# Mutating a nanobody against a thermonuclease family protein

Target, a thermonuclease family protein from Flavobacteriaceae (possibly one domain): MTKDSVTHKIRLASIDCPERKQPFSTKAKGFASEAIFGKEVRVKTQGKDRYGRYIGWVYYDEGKILNEELLKNGLAWHYRKYSKDQNLQKMEDTAREQKLGLWADKTPIPPWEWRY

Starting nanobody: EVQLVESGGGLVQPGGSLRLSCAASGVSLSGYSAGWFRQAPGKGREFVATHLKYDGETRTNYADSVKGRFTISRDNAGNSVYLQMNSLRAEDTAVYYCLFQGLRGITSFSHRKYWGQGTQVTVSS

Predicted starting complex, target first:
Amino acid sequence: MTKDSVTHKIRLASIDCPERKQPFSTKAKGFASEAIFGKEVRVKTQGKDRYGRYIGWVYYDEGKILNEELLKNGLAWHYRKYSKDQNLQKMEDTAREQKLGLWADKTPIPPWEWRY
Amino acid sequence: EVQLVESGGGLVQPGGSLRLSCAASGVSLSGYSAGWFRQAPGKGREFVATHLKYDGETRTNYADSVKGRFTISRDNAGNSVYLQMNSLRAEDTAVYYCLFQGLRGITSFSHRKYWGQGTQVTVSS
């Protein structure tokens, strides 16, 4: 194998990660970097947001979904404005109960409030 | 044009040492995590070592089978990553591949991945 280049630019469906410079932004990026390092990554899109960006899910490791793993580890919020998925909400709730990542802080500011 | 070229492989006796190099062109290593994987005959590709880099932070990890014997290092000025392999064993026989992989963003997911061509390491009496 001489070289292989894979580039995907999509918005992660149903979740919102910390903004650049927001607490845990670097930890979320580090988690994702380690999780997918050297692995086959599949991206499944489900449409576009109101800005025309593709929205999707990032799959790796036979059944792992990066969107879900970020929630489970307290590194993203379930973006309830656009998702009513109860399983994703349970993942966020469990991470919150276990005080993982973001939830070690008693009142973390979500990204949509951080933007303003 | 991005190219990753491994070198430093060869035949070595058990207990010996080798230093693998991976030189990159067409891309700057400073923006990427780097790592080494290996593939023995009839087996799948297996993780060896990684020097992860994101937002100015770094993290080094090793497979349990190589901890204490192998050391990954990086030379950004020479645009290269290295694997120092000491106390080599027969089970280390494999083709070794370097990998550069960068994740530019997480809110807007974007990543790139480049593999080298491989270099053969053979540990045999």
């Amino acid at each position: 194998m001489t070289k292989d280049s894979v580039t995907h630019k999509i918005r992660l469906a149903s979740i919102d990660c910390p903004e650049r410079k927001q607490p845990f932004s670097t930890k979320a990026k580090g988690f994702a970097s380690e999780a997918i390092f050297g692995k086959e990554v599949r991206v499944k899109t489900q449409g576009k947001d109101r800005y025309g960006r593709y929205i999707g899910w990032v799959y790796y490791d036979e059944g792992k979904i990066l969107n879900e793993e970020l929630l489970k580890n307290g590194l993203a919020w379930h973006y309830r404005k656009y998702s009513k998925d109860q399983n994703l909400q349970k993942m966020e709730d469990t991470a919150r109960e276990q005080k993982l990542g973001l939830w070690a802080d008693k009142t973390p500011i979500p990204p949509w409030e951080w933007r303003y | 044009e991005v190219q990753l070229v491994e070198s430093g492989g060869g035949l070595v006796q058990p207990g010996g040492s080798l230093r693998l190099s991976c030189a990159a062109s067409g891309v700057s290593l400073s923006g990427y995590s780097a790592g080494w994987f290996r593939q023995a005959p009839g087996k799948g590709r297996e993780f060896v070592a990684t020097h992860l880099k994101y937002d100015g932070e770094t993290r080094t990890n090793y497979a349990d089978s190589v901890k204490g014997r192998f050391t990954i290092s990086r030379d950004n000025a020479g645009n290269s990553v290295y694997l120092q392999m000491n106390s080599l064993r027969a089970e280390d026989t494999a083709v070794y591949y370097c990998l550069f992989q960068g994740l530019r963003g997480i809110t807007s997911f974007s990543h790139r991945k480049y593999w080298g061509q491989g270099t053969q390491v053979t540990v045999s009496s």

The site spanned the target's N-terminal segment, a helix bearing Thr26, Lys29, Glu34 and Ile36, the adjoining Phe37, and a hydrophobic patch around Ile10 and Leu12. The nanobody's CDR2 met the helix, while CDR3 reached across to the patch. Numbering is sequential along each chain.

Nothing was measured in a lab: all structures and effects were computed. Each mutant was built on, and compared with, the best design so far, called the incumbent.

## Mutant 1

With threonine in place of Leu52, methionine in place of Leu99 and phenylalanine in place of Ser110, the nanobody ranked far worse. Leu52 in CDR2 had rested against target Glu34 and Phe37; threonine only grazed Glu34, and nearby Asp55 lost its bonds to target Thr26 and Lys29. In CDR3, Met99 still met target Phe37, and Phe110 leaned on target His8. The loosened CDR2 may explain the drop.

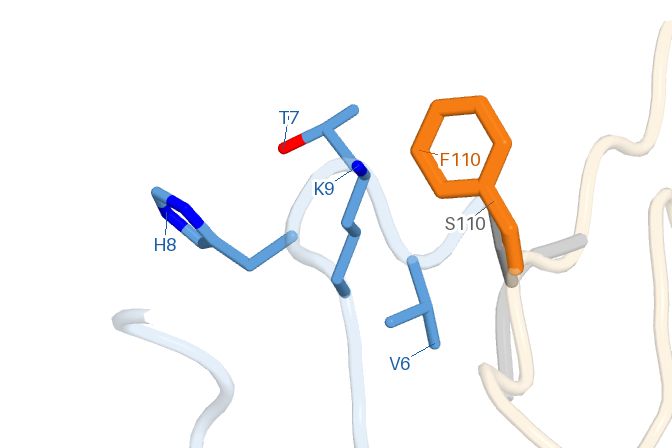
Phenylalanine (new, orange) in place of Ser110 (old, gray), beside target Val6 to Lys9 (blue). Throughout, dashed lines are the polar contacts of just the one model drawn; the text follows the consensus of the predictions, so the two can differ.

## Mutant 2

Leucine in place of Gly35 (CDR1), tyrosine in place of Asp55 and glutamate in place of Phe109 (CDR3) sharply decreased predicted affinity. No reliable pose emerged. Phe109 had nestled among target Ile10, Leu12, Ile36, Val58 and Leu66, where a charge would probably be costly, but any of the mutations could have contributed.

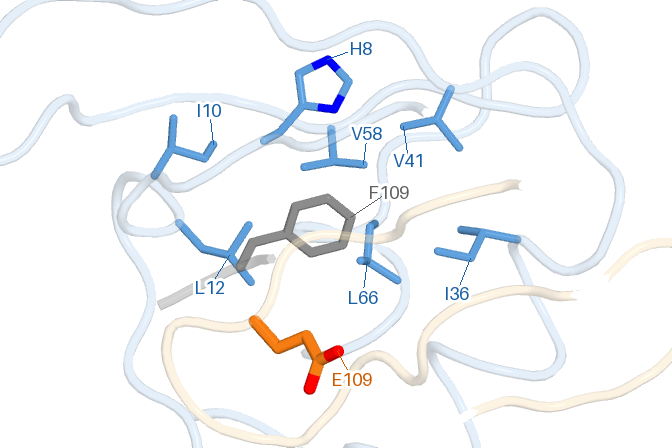
Glutamate in place of Phe109, overlaid on the earlier pose, among target Ile10, Leu12, Ile36, Val58 and Leu66.

## Mutant 3

Aspartate in place of Ser108 in CDR3 was predicted to stabilize the complex. Serine had only brushed target Ile10, whereas aspartate lay against target Lys9 and formed a salt bridge with Arg53. A negative charge apparently suited these basic neighbors. This mutant became the incumbent.

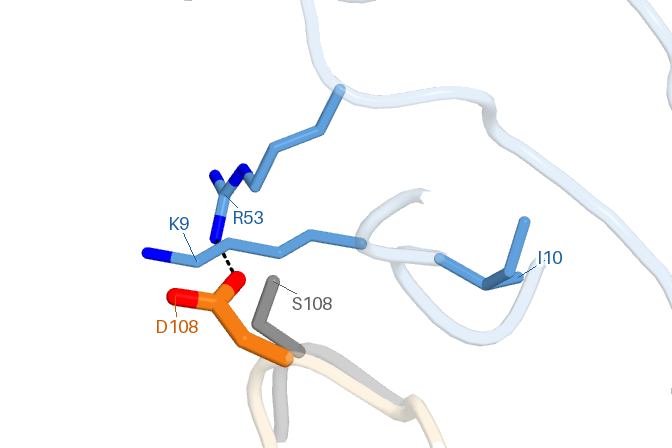
Aspartate in place of Ser108, with target Lys9, Ile10 and Arg53.

## Mutant 4

The predicted effect of proline in place of Ser33 (CDR1), arginine in place of Gln101 and arginine in place of Tyr114 (both CDR3) was strongly negative. The complex could not be modelled with confidence. Ser33 and Gln101 had both touched target Phe37, Gln101 had hydrogen-bonded to the target backbone at Ile36 and Gly38, and Tyr114 had contacted target Thr2. Which change mattered was unresolved.

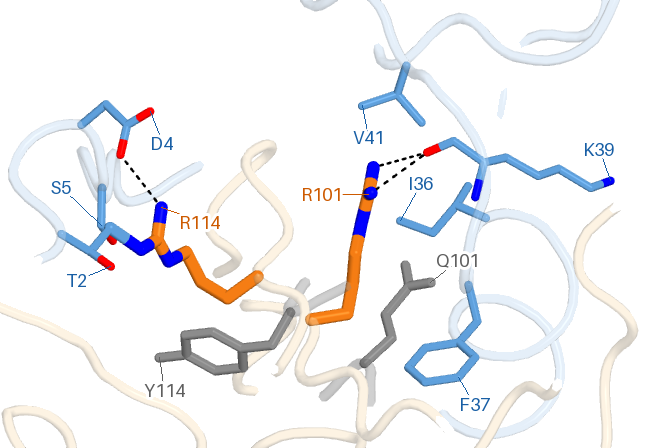
Arginines in place of Gln101 and Tyr114, near target Thr2, Asp4, Ile36 and Phe37.

## Mutant 5

Tyrosine in place of Ser110 ranked worse. Serine had rested on target Lys9, while the ring spread along Val6 to Lys9. The wider contact did not explain the decline; a bulky residue may fit poorly against this stretch.

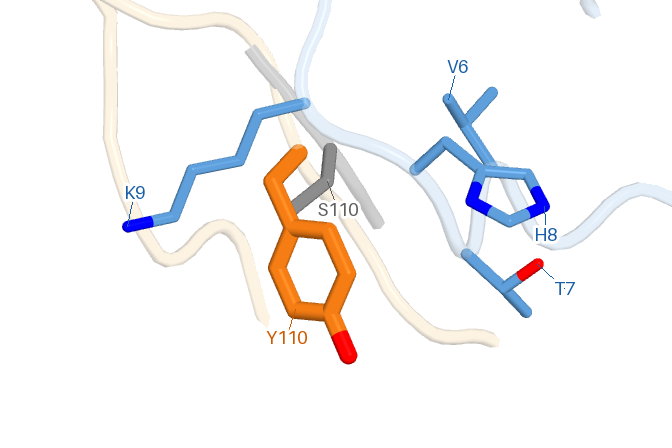
Tyrosine in place of Ser110, alongside target Val6 to Lys9.

## Mutant 6

Predicted affinity was about unchanged with aspartate in place of Ser33, asparagine in place of Asp55, tyrosine in place of His111 (CDR3) and phenylalanine in place of Tyr114. Neutral Asn55 gave up the hydrogen bond to target Thr26 and the salt bridge to Lys29. Tyr111 kept histidine's contacts, reached target Ser5 and bonded to the Asp4 backbone, perhaps compensating. Positions 33 and 114 kept their partners. The incumbent stayed.

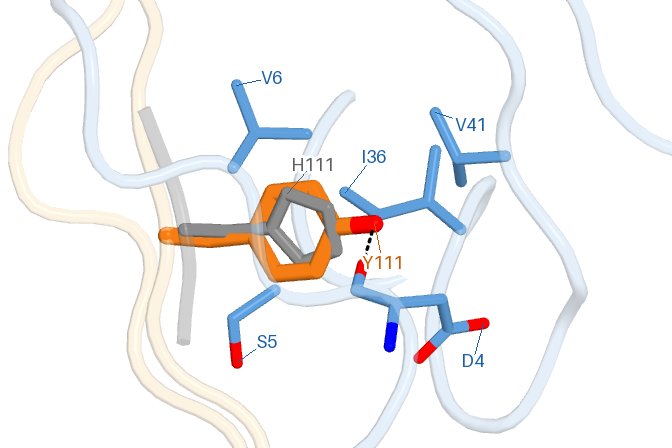
Tyrosine in place of His111, with target Asp4, Ser5, Val6, Ile36 and Val41.

## Mutant 7

Valine in place of Glu57 (CDR2), valine in place of Ile106 and asparagine in place of Thr107 (both CDR3) increased predicted affinity. Threonine had made only glancing contacts, but Asn107 hydrogen-bonded to target Asp16 and the backbones of Leu12 and Cys17. Val106 exchanged target Leu12 for Lys29 and Ala32, retaining Cys17 and Leu70, and position 57 stayed against target Thr26. The new polar network was a plausible cause, though untested alone. All three mutations were carried forward.

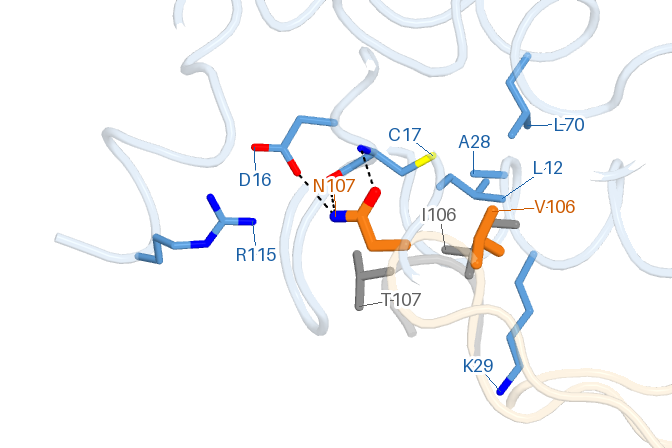
Valine in place of Ile106 and asparagine in place of Thr107, near target Leu12, Asp16, Cys17, Lys29 and Leu70.

## Mutant 8

Isoleucine in place of Arg104 (CDR3), glutamine in place of Phe109 and phenylalanine in place of Tyr114 were predicted to destabilize the complex greatly. Gln109 left the hydrophobic patch and merely skimmed target Arg20 and Lys29. Ile104 lost the backbone hydrogen bond to target Lys29 and took over part of the patch, while Phe114 retained target Asp4. The loop seemed to have rearranged without its aromatic anchor.

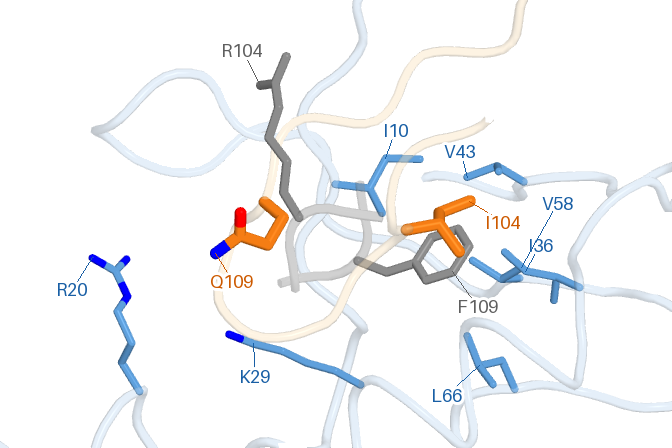
Glutamine in place of Phe109 and isoleucine in place of Arg104, with the old binder overlaid on the new pose, near target Ile10, Arg20, Lys29, Ile36 and Val58.

## Mutant 9

Phenylalanine in place of Val106 ranked far worse. The ring added target Leu12 and Ala28 to valine's contacts, but neighboring Asn107 lost its hydrogen bonds to the Leu12 and Cys17 backbones. A site that had accepted isoleucine and valine apparently could not take a ring without displacing the loop.

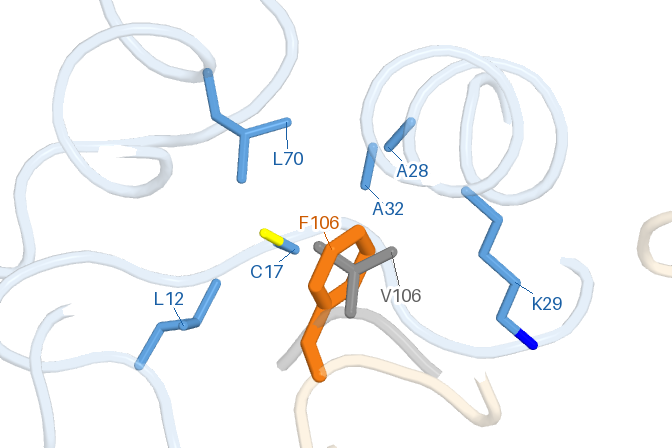
Phenylalanine in place of Val106, among target Leu12, Cys17, Ala28, Lys29, Ala32 and Leu70.

## Mutant 10

Glutamate in place of Thr58 (CDR2), with lysine in place of Gly102, valine in place of His111 and isoleucine in place of Arg112 (all CDR3), had a positive predicted effect. Val111 paired backbones with target Val6, where histidine had bonded to Thr7, and stayed against target Ile36 while leaving Val41. Ile112 gave up arginine's contact with target Asp4; positions 58 and 102 had no lasting contacts before or after. Valine and isoleucine favor extended backbones, which may have helped the pairing. This mutant became the incumbent.

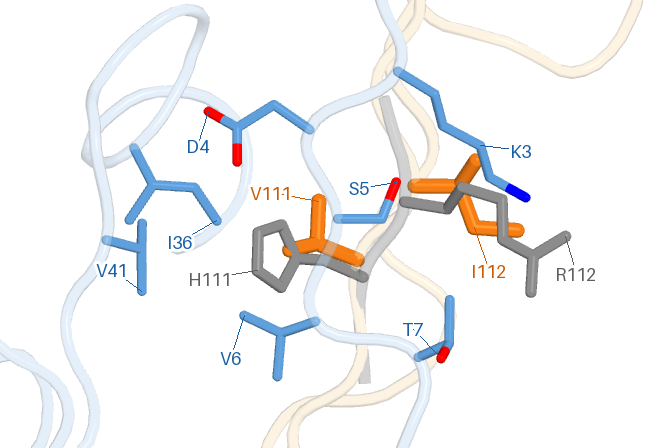
Valine in place of His111 and isoleucine in place of Arg112, beside target Lys3 to Thr7, Ile36 and Val41.

## Mutant 11

Predicted affinity decreased steeply with phenylalanine in place of Val106, glutamate in place of Asn107, glutamine in place of Asp108 and leucine in place of Ser110. Phe106 again spread onto target Leu12 and Ala28. Glu107 lost asparagine's hydrogen bonds, possibly repelled by target Asp16; Gln108 lost the salt bridge to target Arg53; and Leu110 lost serine's bonds to the target backbone at Val6 and Thr7. Phe106 had been damaging alone, so the others' share was unclear.

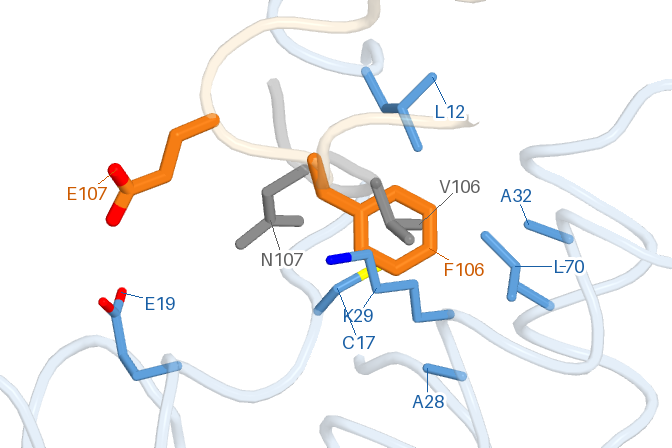
Phenylalanine in place of Val106 and glutamate in place of Asn107, near target Leu12, Cys17, Glu19, Lys29 and Leu70.

## Mutant 12

Glutamate in place of Asp55, methionine in place of Leu99, threonine in place of Leu103 (CDR3) and glutamine in place of Ile112 ranked worse. Glu55 preserved the bonds to target Thr26 and Lys29, Met99 stayed on target Phe37, and position 112 remained peripheral. The shorter Thr103 kept target Ser33 but lost Ala32, as did Val106, suggesting poorer packing against the helix.

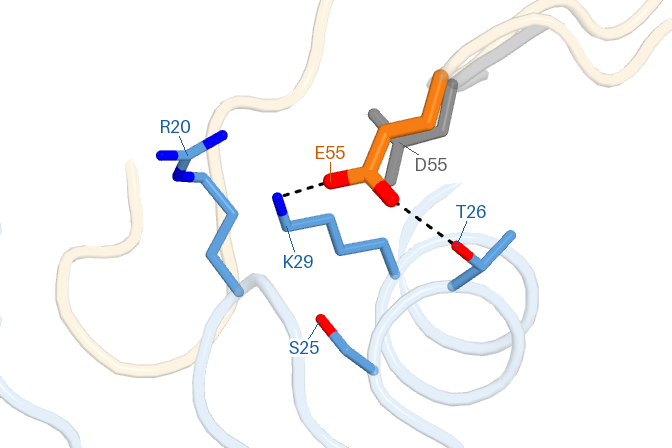
Glutamate in place of Asp55, near target Thr26 and Lys29.

## Mutant 13

Arginine in place of Tyr54 in CDR2 was predicted to destabilize the complex. Tyrosine had covered target Thr26, Lys29 and Gly30. Arginine kept only Gly30 and gained a salt bridge to target Glu34, while Asp55 lost its bonds to Thr26 and Lys29. The new ion pair apparently did not replace a flat ring against the helix.

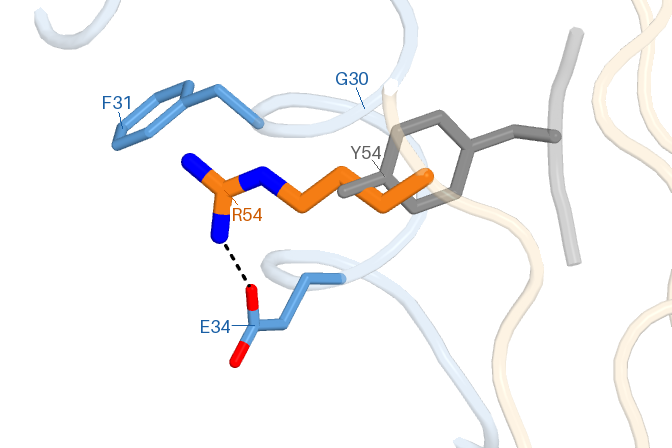
Arginine in place of Tyr54, with the old binder overlaid on the new pose, near target Gly30, Phe31 and Glu34.

## Mutant 14

For leucine in place of Gly35, the predicted effect was strongly negative. Glycine had scarcely reached target Phe37. Leucine pressed against it, and the nanobody's framework residues Phe37 and Phe47 lost contact with that ring. Glycine probably left the space the target's side chain needed.

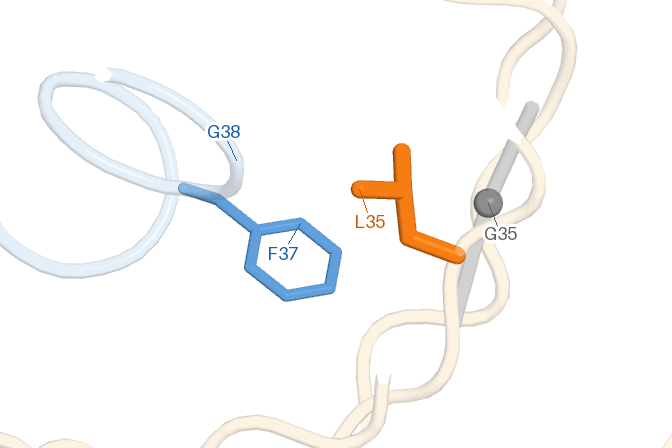
Leucine in place of Gly35, beside target Phe37 and Gly38.

## Mutant 15

A mutant with arginine in place of Gly35, glycine in place of Tyr54, tyrosine in place of Arg104 and glutamate in place of Lys113 (CDR3) ranked far worse. It had no dependable pose. The mutations put bulk beside target Phe37, stripped the ring from the helix, replaced an arginine bonded to the target's Thr7 backbone, and reversed the charge paired with target Asp4. Any could have contributed.

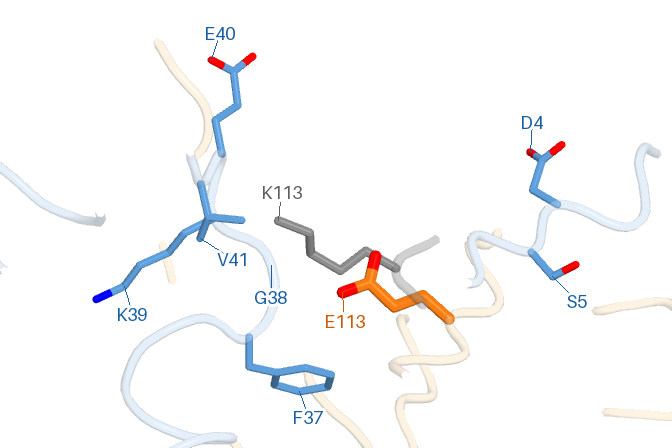
Glutamate in place of Lys113, near target Asp4, Ser5 and Lys39.

## The final design

Mutant 10, which also carried the mutations of mutants 3 and 7, was best overall. It ranked far better than the start and had a confidently predicted interface.

Final nanobody: EVQLVESGGGLVQPGGSLRLSCAASGVSLSGYSAGWFRQAPGKGREFVATHLKYDGVERTNYADSVKGRFTISRDNAGNSVYLQMNSLRAEDTAVYYCLFQKLRGVNDFSVIKYWGQGTQVTVSS

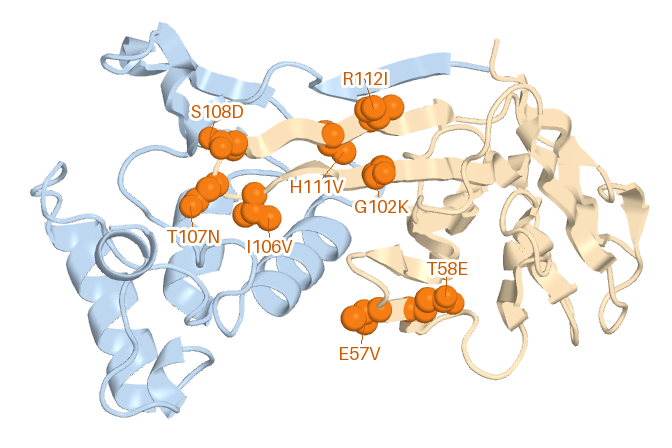
The final complex, with the target pale blue, the nanobody pale orange and side chains differing from the start as orange spheres.

## What this target wants

The predictions favored two hydrophobic anchors: nanobody Phe109 in the target's Ile10, Leu12 and Ile36 patch, and target Phe37 cradled by nanobody Phe37, Phe47, Leu52, Leu99 and Gln101, with Gly35 leaving room. Against the helix, they favored an aromatic residue at 54 and a modest aliphatic one at 106.

Polar support came from nanobody Asp108 opposite target Arg53, Asn107 at target Asp16, Lys113 at target Asp4, and backbone pairing along the target's N-terminal segment, although only Asp108 was tested alone. The predictions argued against bulk at nanobody positions 35, 106 and 110, arginine at 54 and, less directly, polar residues at 109. Added contact was no gain when it displaced a neighbor's interactions.